# A Helical Minibinder for an ArnR1-like Winged Helix-Turn-Helix Domain

The target, an archaeal ArnR1-like winged helix-turn-helix domain-containing protein: MLYKKKHDKVPYRSYNDLKRLVLYALMKLVKKAKGSCVTFTSKKIAITAGLPVQPILLTVIRDILDGLCDNKLILRYSKSSHGIKYMIVSTSPLWKYLKSLSDFQEVEVYKIEKIGEVAISTK

The starting binder, 67 residues long: DNEFERLFEELQKIFVRIFDRLKREVEASGLSSREKRRIIKRIAIILFKKYGIMNSILEALEAAQQQ

Computed backbone of the complex, before any changes:
């Protein structure tokens, strides 16, 4: 299924589209969290975002998550034969930003990039 | 209308098929598991970015046809 038409269930069409969907899925996980951290895999992200679980998508999602790790916004928690499990903690600037969004706000990719720049430069 | 939707579907199928073939070739190589994962990741990113460019072209053609 691709396409479509409309936007509540937008198929991905570009790398930036996929980045936005990954961050939106992460927001859902953070808002549902009862504790100070959340763990997840690329598969959990895909399912939460409503994306098909396809090898090429999981590979691209892992790349996006690795970029967030490089910017110190999330962590690699563990690695197994089933892949990398990532973690975001409540002290992360990304957690705080995602937690602050209302139900009607969209995640803005450029703000995430800016948050990552500040996080790196202060360390 | 439906024609552009079919073109988008076909483009997606082509990209999935190309990735699956290249992944199989890399997995059949004598490279280490770390190298295989690194190459497969790079292939996925390259293909996905080209897919986005082709989608942008299709969207532009679709918009022009509706004028």
């Amino acid at each position: 299924m691709l396409y479509k038409k409309k936007h509540d269930k937008v198929p991905y069409r570009s790398y930036n589209d996929l980045k936005r969907l990954v961050l939106y899925a992460l927001m859902k996980l953070v808002k549902k969290a009862k504790g100070s951290c959340v763990t997840f895999t690329s598969k959990k992200i895909a399912i939460t975002a409503g994306l098909p679980v396809q090898p090429i998508l999981l590979t691209v999602i892992r790349d996006i998550l690795d970029g967030l790790c490089d910017n110190k916004l999330i962590l690699r928690y563990s690695k197994s034969s089933h892949g990398i499990k990532y973690m975001i903690v409540s002290t992360s600037p990304l957690w705080k930003y995602l937690k602050s969004l209302s139900d009607f706000q969209e995640v803005e990719v450029y703000k995430i990039e800016k948050i990552g720049e500040v996080a790196i430069s202060t360390k | 209308d439906n024609e552009f939707e079919r073109l988008f579907e076909e483009l997606q199928k082509i990209f999935v098929r190309i990735f699956d073939r290249l992944k199989r070739e890399v997995e059949a190589s004598g490279l280490s598991s770390r190298e295989k994962r690194r190459i497969i990741k790079r292939i996925a990113i390259i293909l996905f970015k080209k897919y986005g460019i082709m989608n942008s072209i299709l969207e532009a053609l679709e918009a022009a046809q509706q004028q």

The site on the target combined a loop, running through Tyr12, Arg13 and Ser14, with helical surface that included Tyr15, Leu18 and the stretch from Pro55 to Asp66. The binder faced it with its first and second helices. Each mutant carried one edit to the best design so far and was compared with that design. All structures and outcomes here were predicted by computation, and none was measured in the laboratory.

## 1. A44V

With A44V, in the binder's second helix, computed binding went down. Ala44 had rested against the target's Thr59, whereas the valine mutant could not be placed reliably on the target. Valine branches close to the backbone, and its extra bulk may not have fitted where the two helices met.

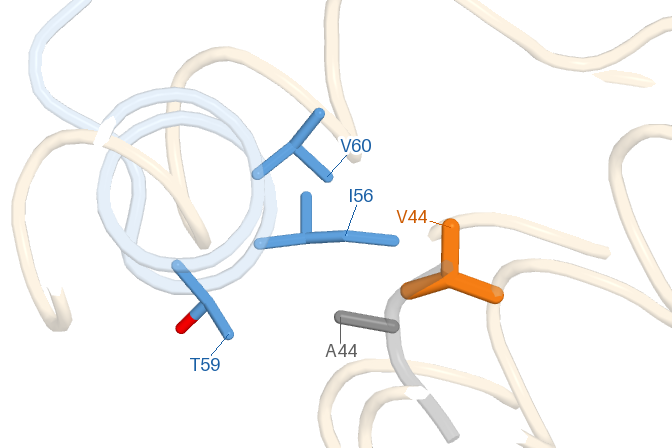
A44V laid onto the earlier design's pose, with the old side chain in gray, the new one in orange and the target's Ile56, Thr59 and Val60 in blue. Dashes in these pictures mark polar contacts in a single prediction; the discussion ignores those that don't recur across predictions.

## 2. F19L

The F19L mutant was expected to be a weaker binder. From the first helix, Phe19 had lain against the target's Pro55 and Ile56; with leucine, the binding arrangement became uncertain. Leucine is also hydrophobic, so the reach or flat face of the ring probably mattered.

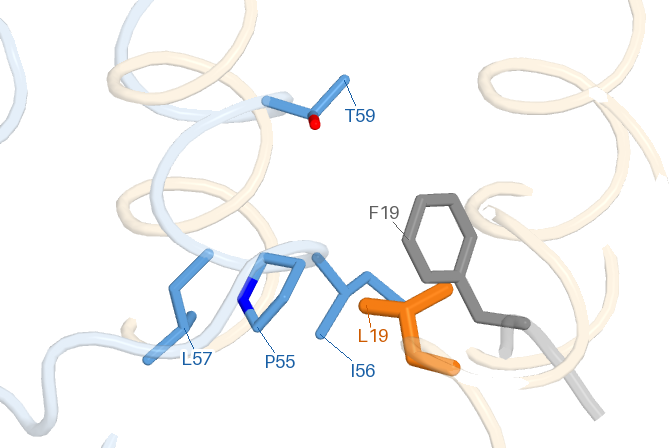
F19L laid onto the earlier design's pose, beside the target's Pro55, Ile56, Leu57 and Thr59.

## 3. F48D

F48D made the modelled interaction far weaker. Phe48, on the second helix, had nestled among the target's Tyr12, Ser14, Tyr15, Leu18, Leu57 and Val60, and the mutant gave no dependable model of the complex. Aspartate would leave much of this largely nonpolar pocket empty and bring in a charge that is costly to bury.

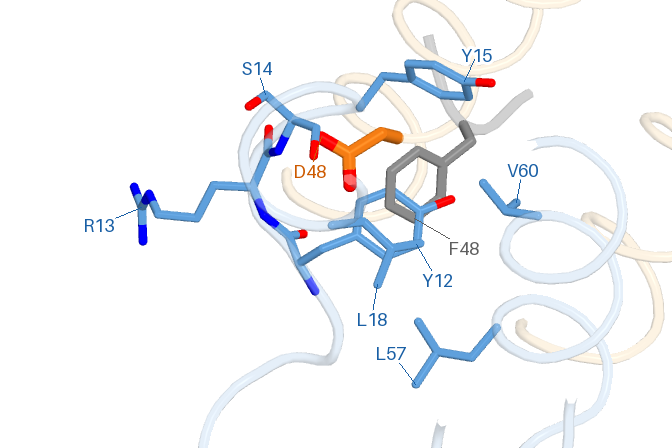
F48D among the target's Tyr12, Ser14, Tyr15, Leu18, Leu57 and Val60.

## 4. G52I

Computed binding went up sharply with G52I. Gly52, in the second helix, had only grazed the target's Arg13, while isoleucine lay against Tyr12, Arg13 and Ser14. The binder shifted, giving up Gln12's hydrogen bond and Tyr51's packing with the target's Tyr12, as well as Asn55's contact with Arg13.

Filling the space beside the target's loop apparently outweighed those losses, and replacing a flexible glycine may also have steadied the helix. This mutant became the best design so far.

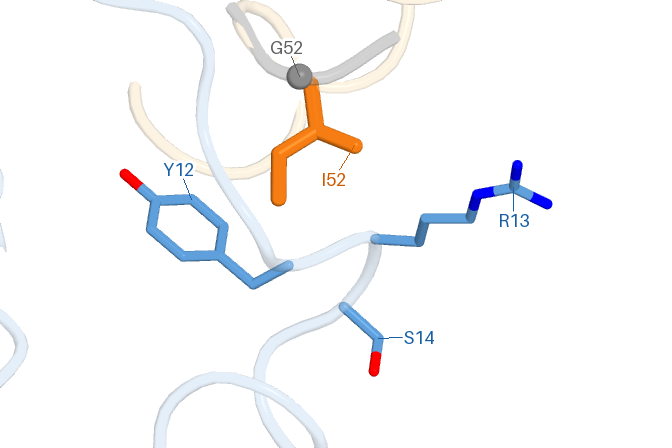
G52I, with the old binder laid onto the new pose, beside the target's Tyr12, Arg13 and Ser14.

## 5. F19I

For F19I, a much weaker binder was predicted. In the best design so far, Phe19 covered the target's Thr59 as well as Pro55 and Ile56, but the isoleucine mutant had no well-defined placement. As with leucine, an aliphatic side chain seemed a poor substitute for the broad ring.

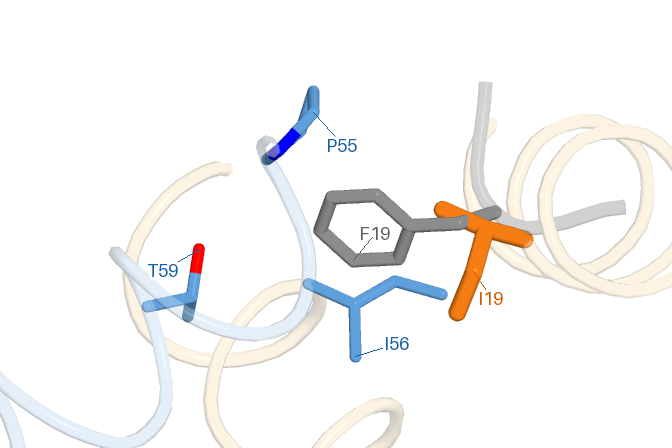
F19I laid onto the earlier design's pose, near the target's Pro55, Ile56 and Thr59.

## 6. L47T

The modelled interaction got weaker with L47T. Leu47, on the second helix, had leaned on the target's Ile56, which the shorter, more polar threonine hardly reached. The neighbouring Phe48 also lost contact with the target's Ser14, suggesting that the leucine helped to seat this part of the helix.

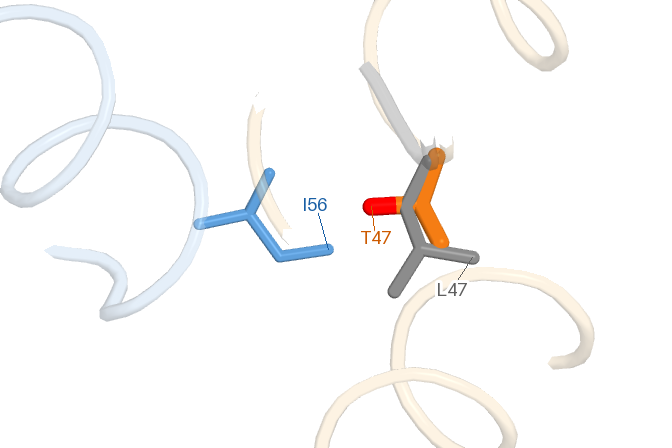
L47T next to the target's Ile56.

## 7. F48S

F48S sent computed binding steeply down. Phe48 had filled the pocket between the target's Tyr15, Leu18, Leu57, Val60 and the loop, and with serine no trustworthy complex emerged. Serine is uncharged, so the likeliest cause shared with aspartate was the loss of a large hydrophobic side chain.

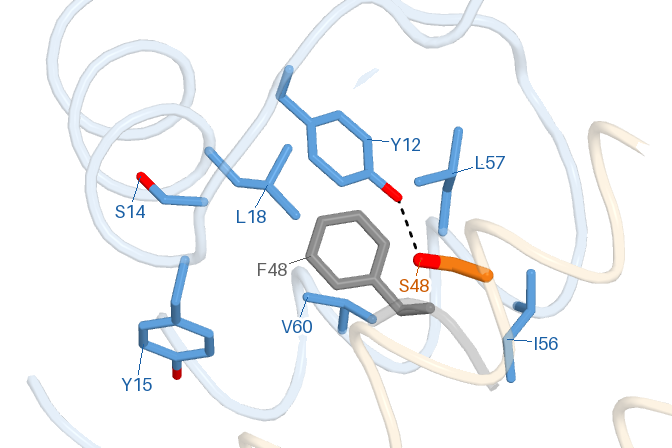
F48S with the target's Tyr12, Ser14, Tyr15, Leu18, Leu57 and Val60.

## 8. L47E

The L47E mutant was expected to be a far weaker binder. Leucine's contact with the target's Ile56 gave way to a complex too uncertain to interpret. Together with the threonine result, this suggested that Ile56 needed a nonpolar partner, and that a carboxylate suited it even less than a hydroxyl.

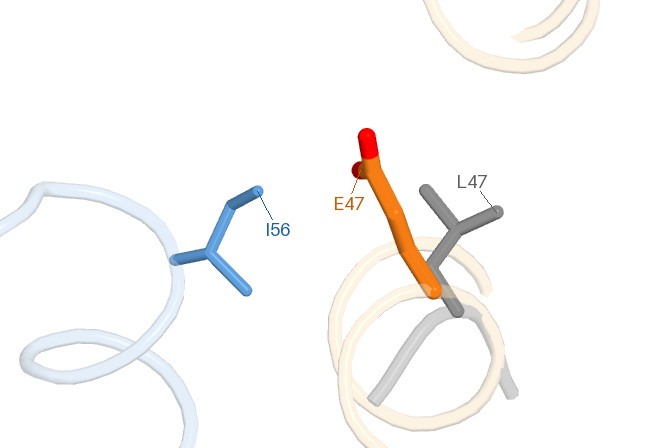
L47E beside the target's Ile56.

## 9. F19Y

With F19Y, the modelled interaction weakened. Tyrosine kept the ring against the target's Pro55 and Ile56 and replaced packing on Thr59 with a hydrogen bond to it. The binder moved, however: Leu47 left the target's Ile56, and Phe48 left Ser14. Near the target's N-terminus, the binder's Gln12 gained a hydrogen bond to the backbone of Leu2, and Tyr51 settled against that residue.

Accommodating the hydroxyl seemed to cost more in central packing than the new contacts repaid.

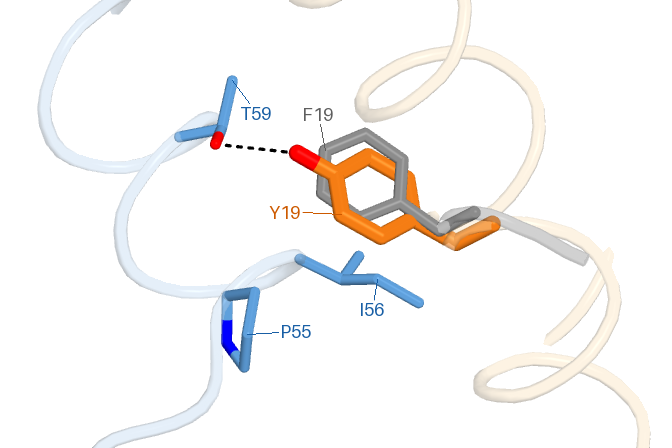
F19Y with the target's Pro55, Ile56 and Thr59.

## 10. R6E

R6E left computed binding essentially unchanged. Neither arginine nor glutamate at this early position in the first helix engaged the target consistently, which probably explained why reversing the charge mattered so little. The edit was not kept.

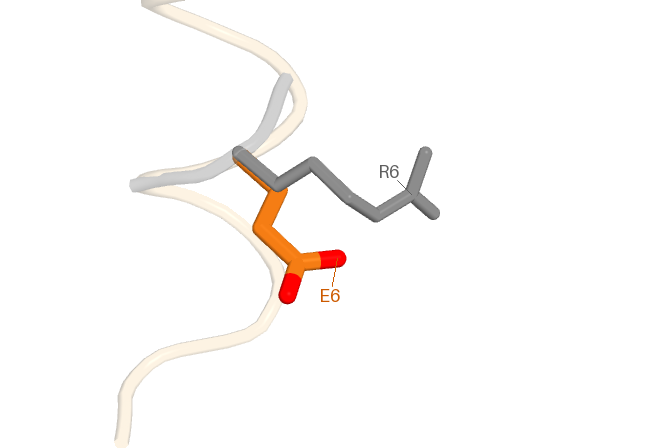
R6E, with no target residue near enough to be drawn.

## 11. F15M

The F15M mutant was expected to bind about as well as the best design so far. Phe15, in the first helix, only brushed the target's Ile56, and methionine did the same. Unlike Phe19, this ring appeared to add little to the interface. Phenylalanine stayed.

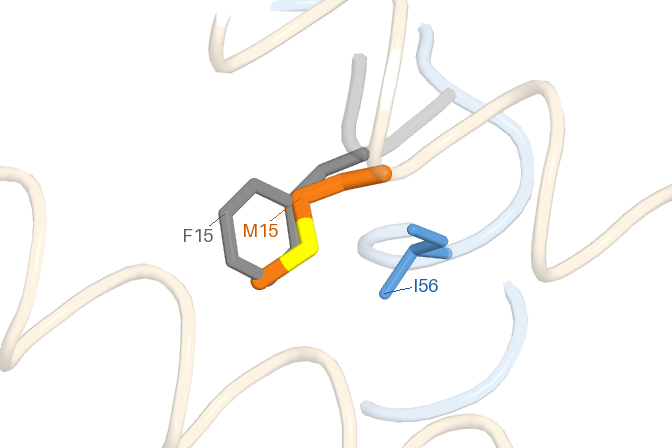
F15M near the target's Ile56.

## 12. N2S

After N2S, the modelled interaction was about as strong as before. The binder's placement shifted, but neither asparagine nor serine at the start of the first helix held on to the target, so their contacts did not explain the movement. Asn2 was retained.

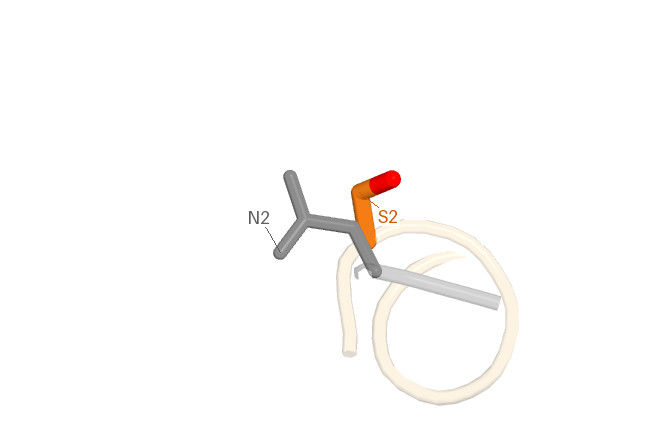
N2S, with no part of the target close enough to be shown.

## 13. R37D

R37D was predicted to give a stronger binder. In the best design so far, Arg37 of the second helix had no lasting partner on the target. Aspartate formed a salt bridge with the target's Arg62, although it also lay near the like-charged Asp66. The binder's Lys41 lost its salt bridge to the target's Asp63 and came to rest against Arg62, despite their shared positive charge.

The new ion pair plausibly outweighed these drawbacks, and the aspartate may have eased the repulsion between Lys41 and Arg62. This mutant, carrying both G52I and R37D, became the best design so far.

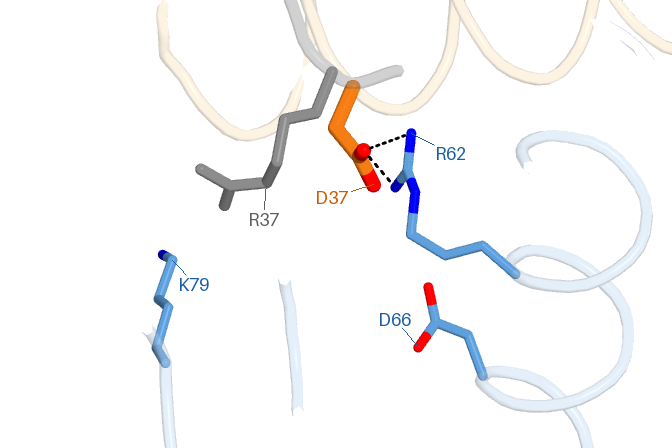
R37D with the target's Arg62, Asp66 and Lys79.

## 14. E59N

Computed binding held roughly level with E59N. Glu59, late in the second helix, had formed a salt bridge with the target's Arg13; asparagine lay against the target's Lys9 instead. Either the new contact made up for the old, or the salt bridge contributed little, as is common where water competes for the charges. The edit was not carried forward.

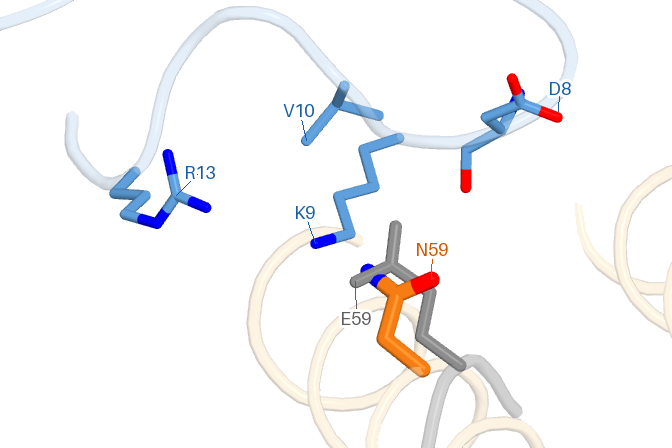
E59N near the target's Asp8, Lys9, Val10 and Arg13.

## 15. A44Q

A44Q greatly weakened the modelled interaction. Ala44 had fitted against the target's Thr59, and the glutamine mutant lacked a credible binding arrangement. Valine and glutamine differ in shape and polarity, but both are larger than alanine, which pointed to a shortage of room.

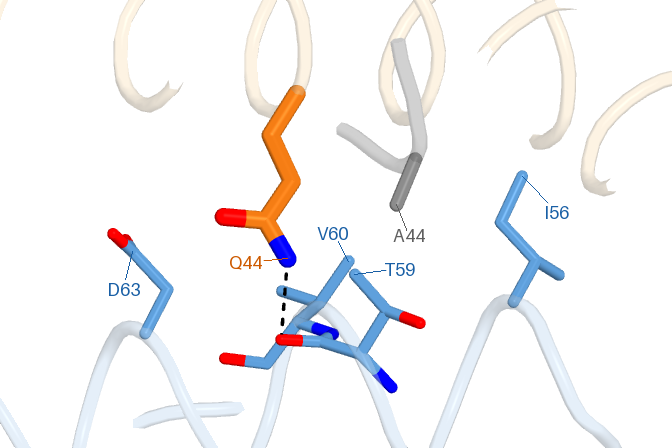
A44Q with the target's Ile56, Thr59, Val60 and Asp63.

## 16. E9D

No appreciable change in binding was predicted for E9D. The edit shortened an acidic side chain in the first helix, and neither form kept in regular contact with the target. Glu9 remained.

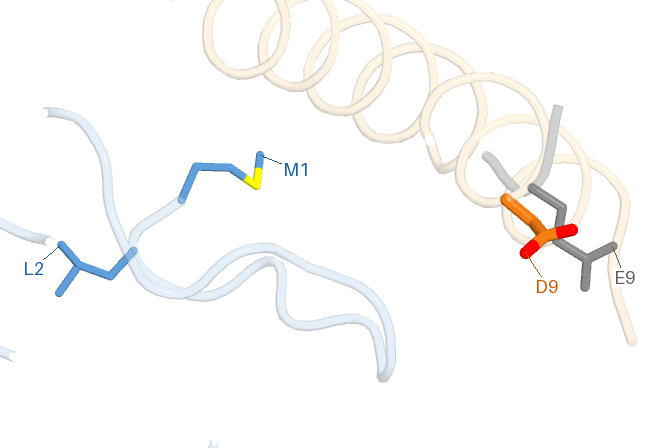
E9D near the target's Met1 and Leu2.

## 17. E5Q

With E5Q, computed binding stayed about the same. Glu5, in the first helix, had no persistent contact with the target, and neutral glutamine found none, so the charge seemed dispensable. The edit was set aside.

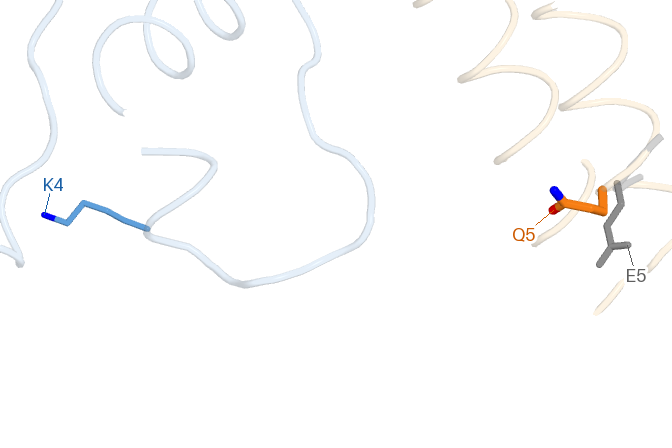
E5Q near the target's Lys4.

## 18. E5D

E5D likewise made little difference to the modelled interaction. Aspartate kept the charge on a shorter side chain and, like glutamate, formed no stable link to the target. Position 5 apparently lay outside the working interface, and Glu5 was kept.

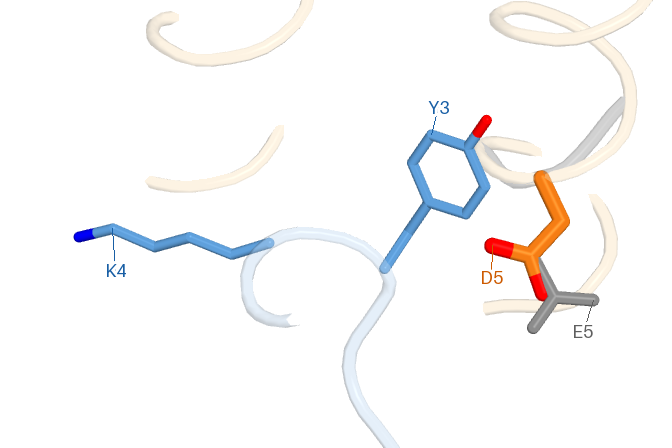
E5D near the target's Tyr3 and Lys4.

## What this target wants from a binder

The best design overall carried G52I and R37D and was expected to be a far stronger binder than the starting design, with a confidently modelled interface.

Its sequence: DNEFERLFEELQKIFVRIFDRLKREVEASGLSSREKDRIIKRIAIILFKKYIIMNSILEALEAAQQQ

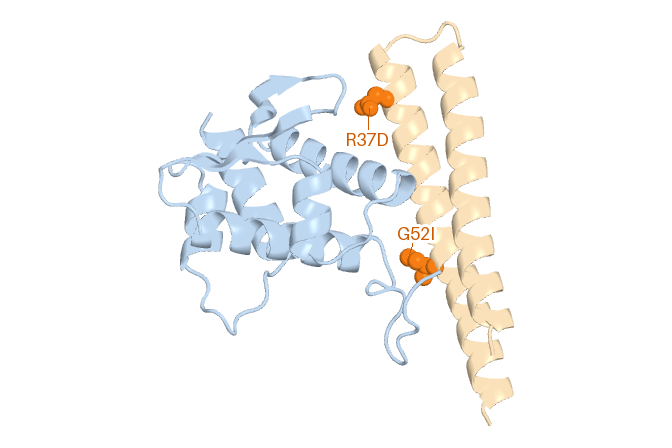
The whole final complex, with the target in pale blue, the binder in pale orange and the side chains that differ from the start as orange spheres.

The predictions favored a hydrophobic centre on the binder's second helix. Phe48 filled the pocket formed by the target's Tyr12, Ser14, Tyr15, Leu18, Leu57 and Val60. Around it, Leu47 covered the target's Ile56, Ile52 met Tyr12 and Arg13, and Ile45, which was never varied, lay against Tyr15 and Val60. Position 44 did best with a small alanine against the target's Thr59. On the first helix, position 19 preferred phenylalanine over the target's Pro55, Ile56 and Thr59.

At the edges, the models favored an acidic residue at binder position 37, facing the target's Arg62, while Lys41 paired with the target's Asp66. The binder's Ser56 and Glu59 both bonded to the target's Arg13, though Glu59 could give way to asparagine. Binder positions 2, 5, 6, 9 and 15 tolerated the edits tried.

The predictions argued against small polar or charged residues at 48, polar ones at 47, added bulk at 44 and glycine at 52. They also disfavored leucine, isoleucine and tyrosine at 19, where even a new hydrogen bond did not make up for disturbed packing.